Minibinder design against a DUF3224 domain-containing protein

The target was a DUF3224 domain-containing protein from Pseudomonadota.

Target sequence: MSKIAKGEFTVSLKPLEFEGVATAAKLGRMSIDKQITGDLVATTQGQMITAMGEAQGSGVYTAVERVAGTLDDRQGSFALYHVGTMVRGAPSLSVKVVPDSGTDGLAGISGDFKIVIDNGKHLYEFAYSLPGVE

Starting binder sequence: DEERERMTRQMRRLTRVMARAEKALKRGDKEEIRRLLAGANPLERKGLELLLKYPDDVKDPEIVFGIVFGVMI

Predicted starting complex, target first:
């Protein structure tokens, strides 16, 4: 049985050099650091890689980030992976728990992390499952 | 659905704002930058402020595009 954790986060971004990749390859890299509050109280560290399309507002990103903190009173960590596209400004995102990345009280966690932007605020709905939680 | 359509409108607008900002910075058009900031919603302001924080990176359109994704996630 899955549960839904809700709350907000803030994100800090820093452009990074993409070592070993020519500028003509149209690839970018960026660090992502979050402060998450609500049912999940955590910090994250991660990085994003992007590939730009030829049309304005088109491309893809991938990212991974490690989440460390407390989810509904269970302490531990897990990782998230992202794949997202934009097609001339229209986004489609998938953010999921990395298989077997959970530790301590979060061992065995799986889930989908949904992001909603409301008036500049990042809201989340994290649909997750843990072994033995019914 | 309404939520996804709203996100799309937000991101399309952000994309246009960031593209205008990139062009303005490359040509030194400070008045255009002021206009963009004055009209920015909170998400767009975050993107513009980040772009202005790293002005040397603005000449790489890949970094500007990364900011569009980055402020969403």
């Amino acid at each position: 049985m899955s549960k839904i954790a809700k709350g907000e986060f803030t994100v800090s971004l820093k452009p990074l050099e993409f070592e070993g990749v020519a500028t003509a390859a149209k690839l970018g890299r960026m660090s992502i650091d979050k402060q998450i509050t609500g049912d999940l109280v955590a910090t994250t560290q991660g990085q994003m890689i992007t590939a730009m399309g030829e049309a304005q507002g088109s491309g893809v990103y991938t990212a991974v980030e490690r989440v460390a903190g407390t989810l509904d009173d269970r302490q531990g960590s897990f990782a998230l992976y992202h794949v997202g596209t934009m097609v001339r400004g229209a986004p489609s995102l998938s953010v999921k728990v990395v298989p077997d990345s959970g530790t301590d009280g979060l061992a065995g966690i799986s889930g989908d992390f949904k992001i909603v932007i409301d008036n500049g605020k990042h809201l989340y709905e994290f649909a997750y499952s843990l072994p033995g939680v019914e | 659905d309404e939520e996804r359509e709203r996100m799309t409108r937000q991101m399309r607008r952000l994309t246009r704002v960031m593209a205008r900002a990139e062009k303005a910075l490359k040509r030194g058009d400070k008045e255009e930058i002021r206009r963009l900031l004055a009209g920015a919603n909170p998400l767009e302001r975050k993107g513009l402020e980040l772009l202005l924080k790293y002005p040397d990176d603005v000449k790489d359109p890949e970094i500007v595009f990364g900011i569009v994704f980055g402020v969403m996630i």

All structures and outcomes described here were predicted by a model, and none was measured in an experiment.

Round 1 tried F65M and I67L in the binder's fifth helix and scored about level with the starting design, which was kept. Phe65 had rested on target Met52, Gly57, Ser58 and Gly59. Methionine held on to Met52 and Gly57 and reached target Met86, while binder Leu67 settled against target Met30, which isoleucine had only grazed. These hydrophobic gains may have offset the losses.

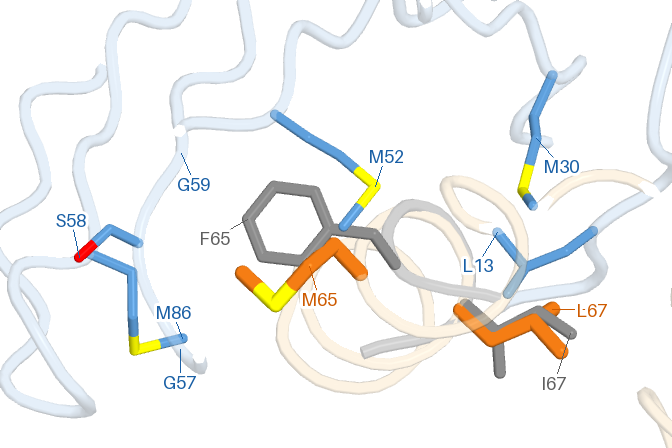
F65M and I67L near target Met30, Met52, Gly57 and Met86, with old side chains in gray, new ones in orange and target residues in blue. Here and below, any dashes link polar atoms that lie close in one sampled model; the text follows the consensus of the predictions, so the two can differ.

In round 2, L43I and I63S made no real difference and were set aside. In the binder's third helix, Ile43 kept the leucine's contact with target Ile117 and added Gly120 and His122. In the fifth helix, the small, polar Ser63 gave up the packing against target Pro15, so one change may have cancelled the other.

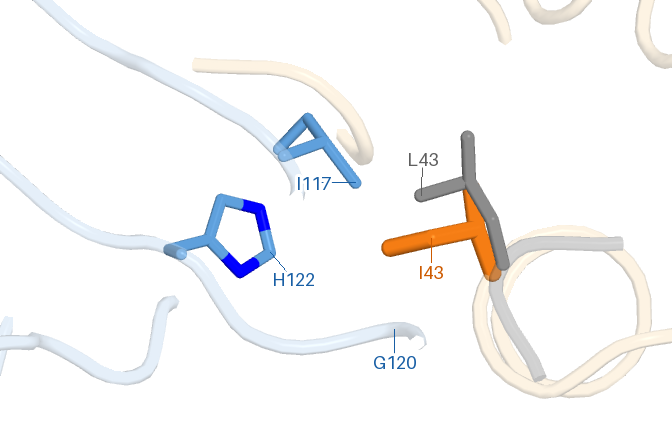
L43I beside target Ile117, Gly120 and His122.

Round 3 paired M11L with E62N and scored on a par with the start, so neither was adopted. Leu11, in the binder's first helix, covered target Met86 and Pro91 as methionine had, and also met Gly89. Binder Glu62 had lain along target Lys26, Leu27 and Gly28. Asparagine left Gly28 but formed hydrogen bonds to the target backbone at Thr23 and Leu27, without any net benefit to the design.

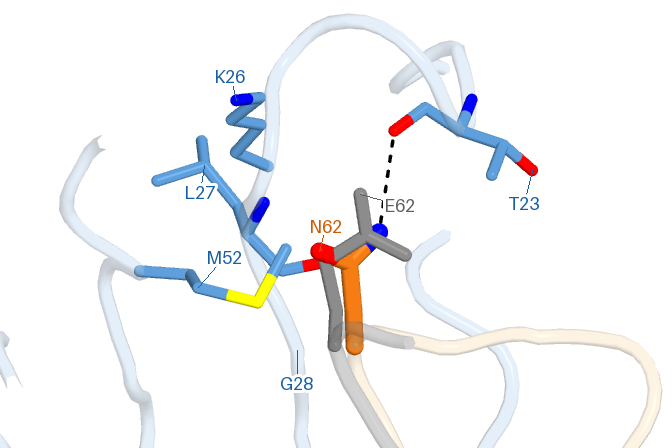
E62N with target Thr23, Lys26, Leu27 and Gly28.

Round 4 combined R12Y, Y54P and F65V, and the result scored below the starting design. Binder Tyr12 lacked the arginine's hydrogen bond to the backbone of target Arg88. Proline at loop position 54 lost target Lys14 and Pro15, although binder Pro55 took up the latter. Binder Val65 reached only target Met52, leaving Gly57 to Gly59 behind. Any of these losses could have contributed.

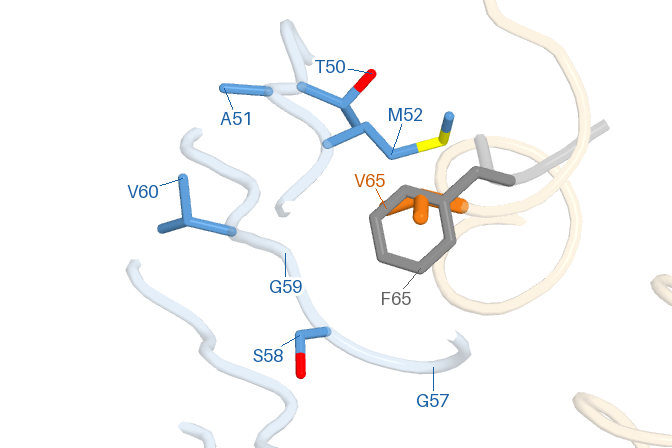
F65V facing target Met52, Gly57, Ser58 and Gly59.

With G66L and M72R, round 5 scored far below the start. Binder Gly66 had barely met target Met30, Met48 and Thr50, whereas leucine pressed on Gly28, Arg29, Met30 and Thr50. Binder Met72 had sat against target Pro91 and Leu93, and arginine retained only Leu93. The salt bridge from binder Glu3 to target Lys114 also disappeared. Crowding at position 66 and a charge in hydrophobic surroundings at 72 were both plausible causes.

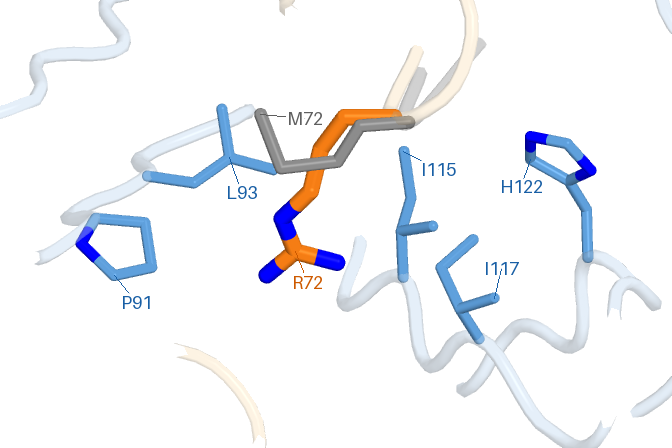
M72R among target Pro91, Leu93, Ile115 and Ile117.

Round 6 brought A19V, F69L and M72A, which scored about the same as the start and were not retained. Binder Val19 made firmer contact with target Gln56 than alanine had. Binder Leu69 kept target Met48, Tyr61 and Met86 but lost the phenylalanine's reach to Gly59, Val60 and Thr85, and binder Ala72 no longer packed against target Pro91 or Leu93. Smaller nonpolar residues were thus tolerated at 69 and 72, at least in this combination.

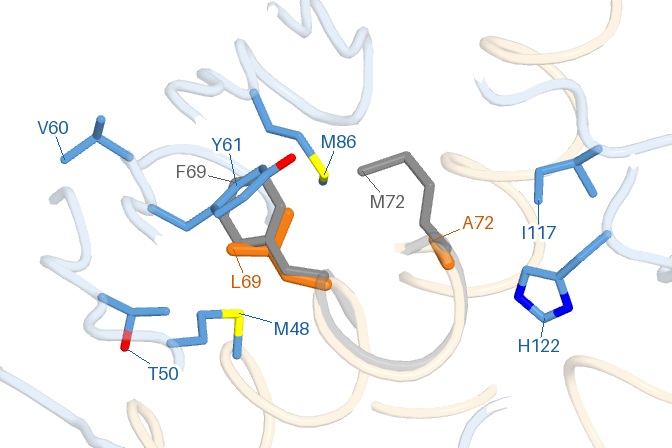
F69L and M72A near target Met48, Tyr61, Met86 and Ile117.

Round 7 introduced T15V, V68I and V71M and scored above the start, becoming the best design so far. Binder Thr15 had only brushed the target, while valine, similar in shape but with a methyl in place of the hydroxyl, packed against target Gln56 and Gly57. Binder Ile68 stayed on target Met86, and binder Met71 preserved a backbone hydrogen bond to target His122. The closer fit at 15 was the most visible gain, though its effect was not isolated. All three replacements were carried forward.

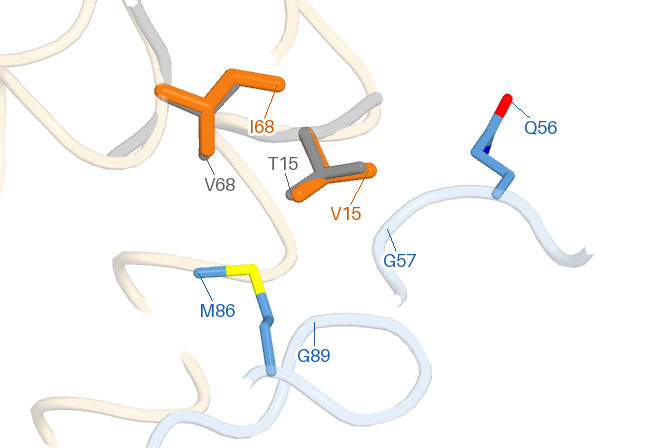
T15V and V68I with target Gln56, Gly57, Met86 and Gly89.

In round 8, E62S and F69M scored above the round 7 design, and both joined the best design so far. Binder Ser62 merely skimmed target Leu27 and Gly28, where glutamate had packed. Binder Met69 kept target Met48, Val60, Tyr61 and Met86, and exchanged Gly59 and Thr85 for Thr50. Elsewhere, binder Asp60 gained target Thr23 and binder Met72 gained target Met86. A flexible chain may have suited these largely hydrophobic strands better than a rigid ring, but removing the glutamate could also have helped.

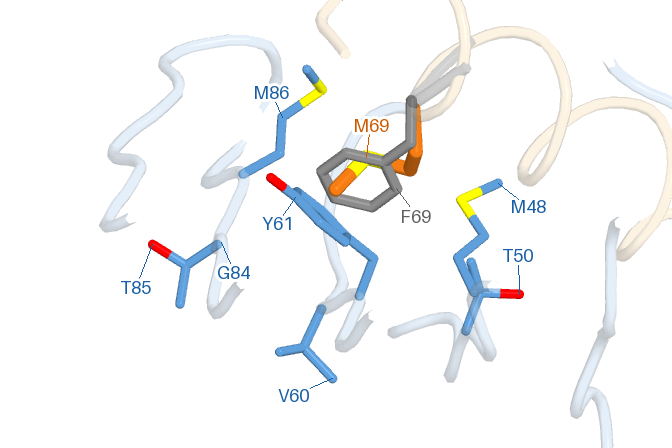
F69M against target Met48, Thr50, Val60, Tyr61 and Met86.

Round 9 tested E3Y and M71E, which scored below the best design so far. Binder Tyr3 traded the salt bridge with target Lys114 for packing on Val116 and a hydrogen bond to the backbone of Ile117, while binder Gln10 lost its own bond to that residue. Binder Glu71 kept the backbone bond to target His122, so any cost of its new charge was not apparent in the contacts.

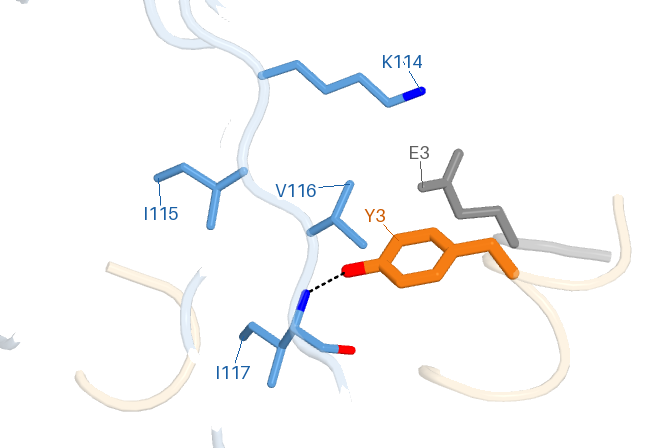
E3Y alongside target Lys114, Val116 and Ile117.

R12L, R16L and F65V followed in round 10 and scored below the round 8 design. Binder Leu12 still touched target Gly89, but its side chain could not hydrogen bond to the backbone of Arg88. Position 16 remained at the fringe of target Gln56. Binder Val65 kept target Met52 and lost Thr50, Ser58 and Gly59, suggesting that valine was too short to span the surface under the ring.

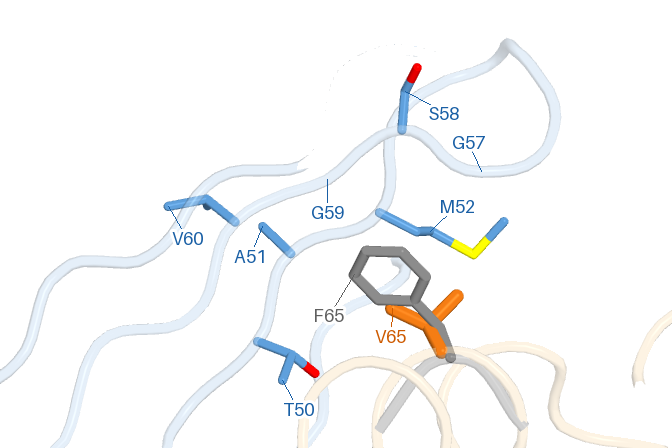
F65V near target Thr50, Met52, Ser58 and Gly59.

Round 11 made the replacements R12M, F65V and I73V, and it too scored below the best design so far. Binder Met12 lay against target Arg88 and Gly89 without the arginine's hydrogen bond, and binder Val65 again held only target Met52. At the binder's C-terminus, Val73 lost target His82 but kept Ile32, Tyr61 and the backbone bond to Lys34. The recurring losses at 12 and 65 made those positions the likelier causes.

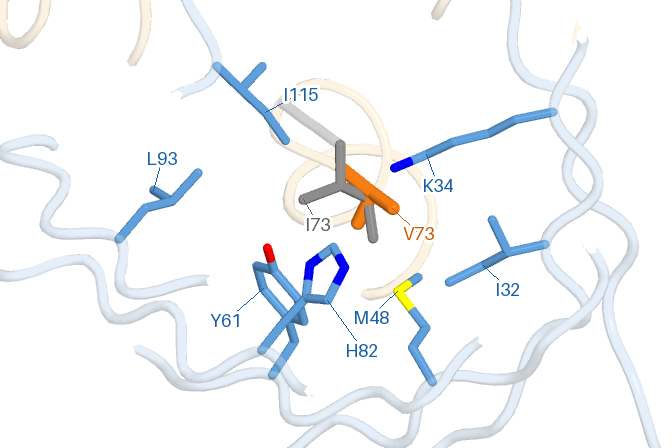
I73V with target Ile32, Lys34, Tyr61 and His82.

In round 12, a design carrying D60H and F65S scored below the round 8 design. In a binder loop, His60 lost the aspartate's contact with target Thr23, and neighboring Pro61 switched from target Met52 to Thr23. Binder Ser65, like valine, retained only target Met52. This again pointed to a need for nonpolar bulk at 65, although the loop change may have shared the cost.

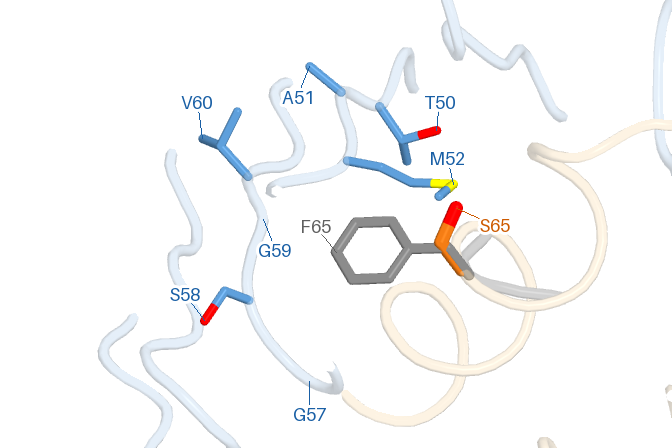
F65S opposite target Thr50, Met52, Ser58 and Gly59.

Round 13 tried T8L, P61A and I68L, and together they scored below the best design so far. Each binder position kept its partner: 8 on target Ala90, 61 on target Met52 and 68 on target Met86. Binder Ser62 and Ile67 even gained some packing, so the contacts did not explain the result.

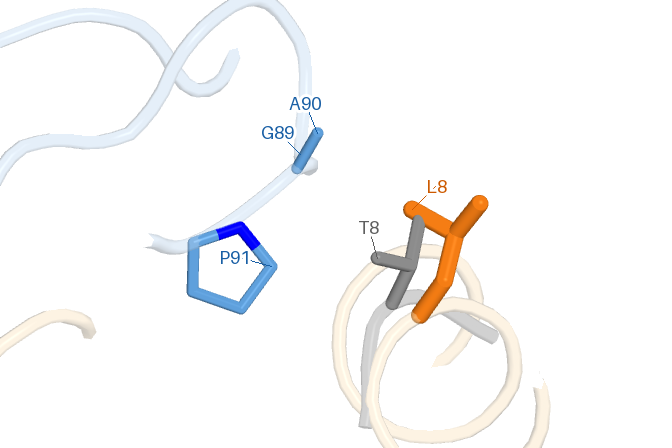
T8L beside target Gly89, Ala90 and Pro91.

E3M and A19L, in round 14, scored roughly even with the best design so far and were not carried forward. Binder Met3 replaced the salt bridge to target Lys114 with packing on Val116, and binder Leu19 leaned on target Gln56, which alanine had scarcely reached. The salt bridge appeared dispensable here, perhaps because the new packing compensated.

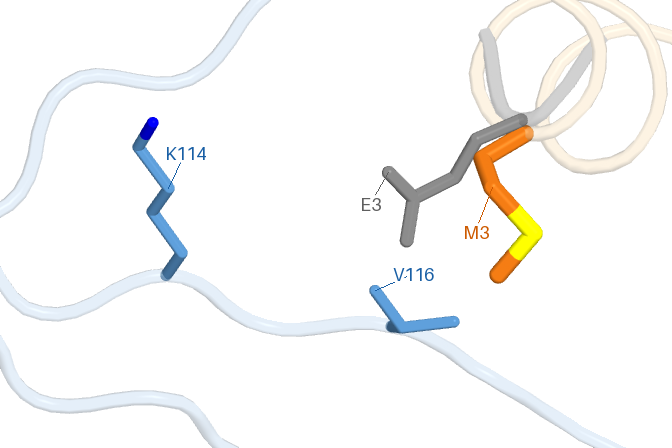
E3M next to target Lys114 and Val116.

Round 15 combined Q10S, F65H and I73L and scored below the round 8 design. Binder Ser10 lost both the packing and the hydrogen bond that glutamine had made with target Ile117. Binder His65 kept target Met52 and bonded to the backbone of Ser58, but the more polar ring no longer covered Thr50 or Gly59. Binder Leu73 gained target Met48 while losing His82 and the backbone bond to Lys34. The cost could not be assigned to any one site.

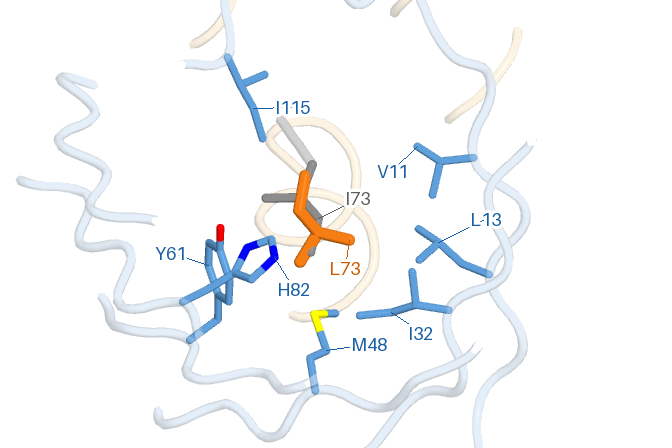
I73L among target Ile32, Met48, Tyr61 and His82.

In round 16, the pair R12L and L43D scored below the best design so far. Binder Leu12 again lacked the bond to target Arg88. Binder Asp43 swapped hydrophobic packing on target Ile117 for a hydrogen bond to His122, and binder Gln10, Pro42 and Lys46 lost interactions with target Ile117, Asn119 and Gly120, respectively. A carboxylate beside the target's isoleucine may have unsettled this whole edge of the interface.

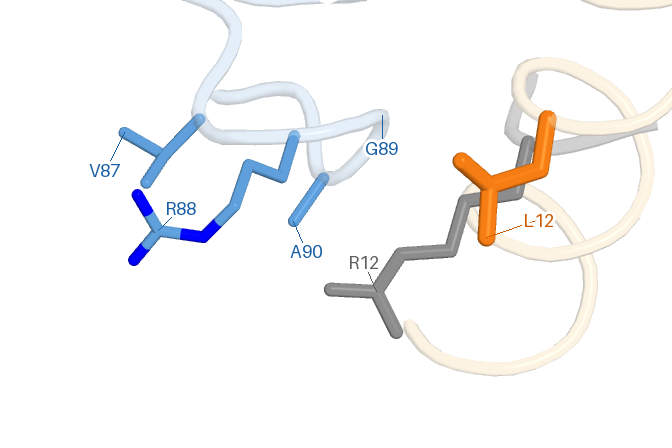
R12L near target Val87, Arg88, Gly89 and Ala90.

Round 17 introduced K46R, I67R and M72A, scoring below the round 8 design. Binder Arg46 preserved the lysine's bond to the backbone of target Gly120. Binder Arg67 packed against target Met30 and bonded to the backbone of Leu13, but binder Leu50 and Tyr54 lost target Leu13 and Pro15. Binder Ala72 kept target Leu93 and gave up Tyr61, Met86 and Pro91. The lost packing may have outweighed the new bond, although alanine at 72 had been tolerated in round 6.

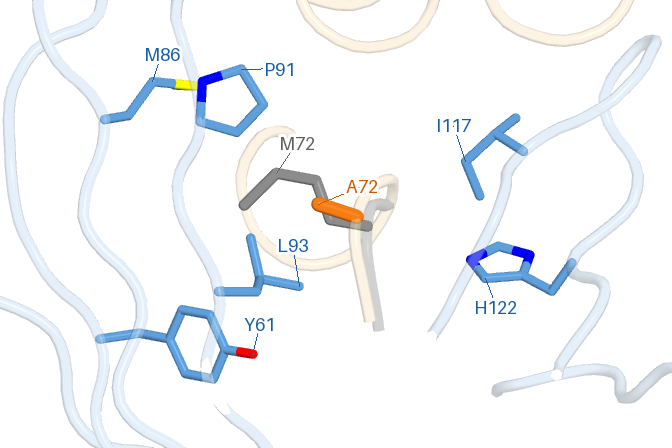
M72A with target Tyr61, Met86, Pro91 and Leu93.

Round 18 paired R16P with I73V and scored above the best design so far, so both were kept. Arg16, in the binder's first helix, had only grazed target Gln56, and proline made no lasting contact. Binder Val73 stayed on target Ile32 and Tyr61 but lost His82 and the backbone bond to Lys34, while binder Ile68 and Met72 came away from target Met86. The contacts did not account for the gain, and proline usually strains a helix. Since I73V had also appeared in round 11, the accompanying replacements evidently mattered.

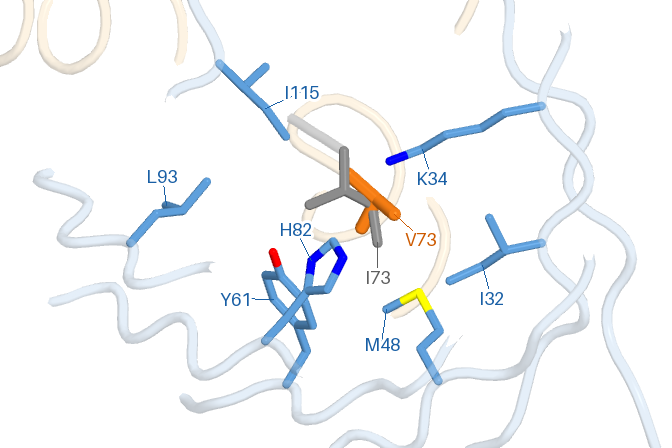
I73V beside target Ile32, Lys34, Tyr61 and His82.

The round 18 design was the best overall. It carried T15V, R16P, E62S, V68I, F69M, V71M and I73V, scored far above the start, and had a confidently predicted interface.

Final binder sequence: DEERERMTRQMRRLVPVMARAEKALKRGDKEEIRRLLAGANPLERKGLELLLKYPDDVKDPSIVFGIIMGMMV

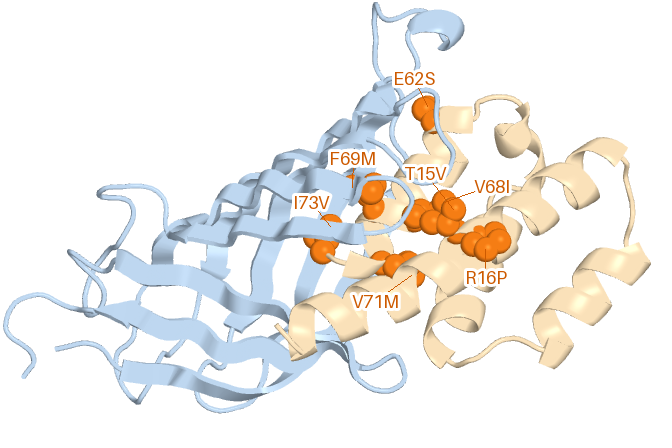
The whole final complex, with the target in pale blue, the binder in pale orange and the side chains that differ from the start as orange spheres.

Taken together, the predictions favored a binder whose fifth helix and C-terminus laid hydrophobic side chains across the target's strands. Position 65 suited a large nonpolar residue over target Thr50, Met52, Ser58 and Gly59, with phenylalanine retained and methionine tolerated. The best design placed Met69 on target Thr50, Val60, Tyr61 and Met86, its Met72 on target Pro91 and Leu93, and its branched Val73 on target Ile32 and Tyr61. A small serine sufficed at 62.

Around that core, the predictions favored nonpolar residues at binder position 11 against target Met86 and Pro91, at 15 against Gln56 and Gly57, and at 43 against Ile117. They also favored keeping the long polar side chains of binder Gln10, Arg12 and Lys46, which bonded to the target backbone at Ile117, Arg88 and Gly120. The features to avoid were small or polar residues at 65, loss of arginine at 12, charges at 43 or 72, and bulk at 66. Because every round changed several residues, each of these preferences remained an inference, and added contacts alone did not reliably make a design score higher.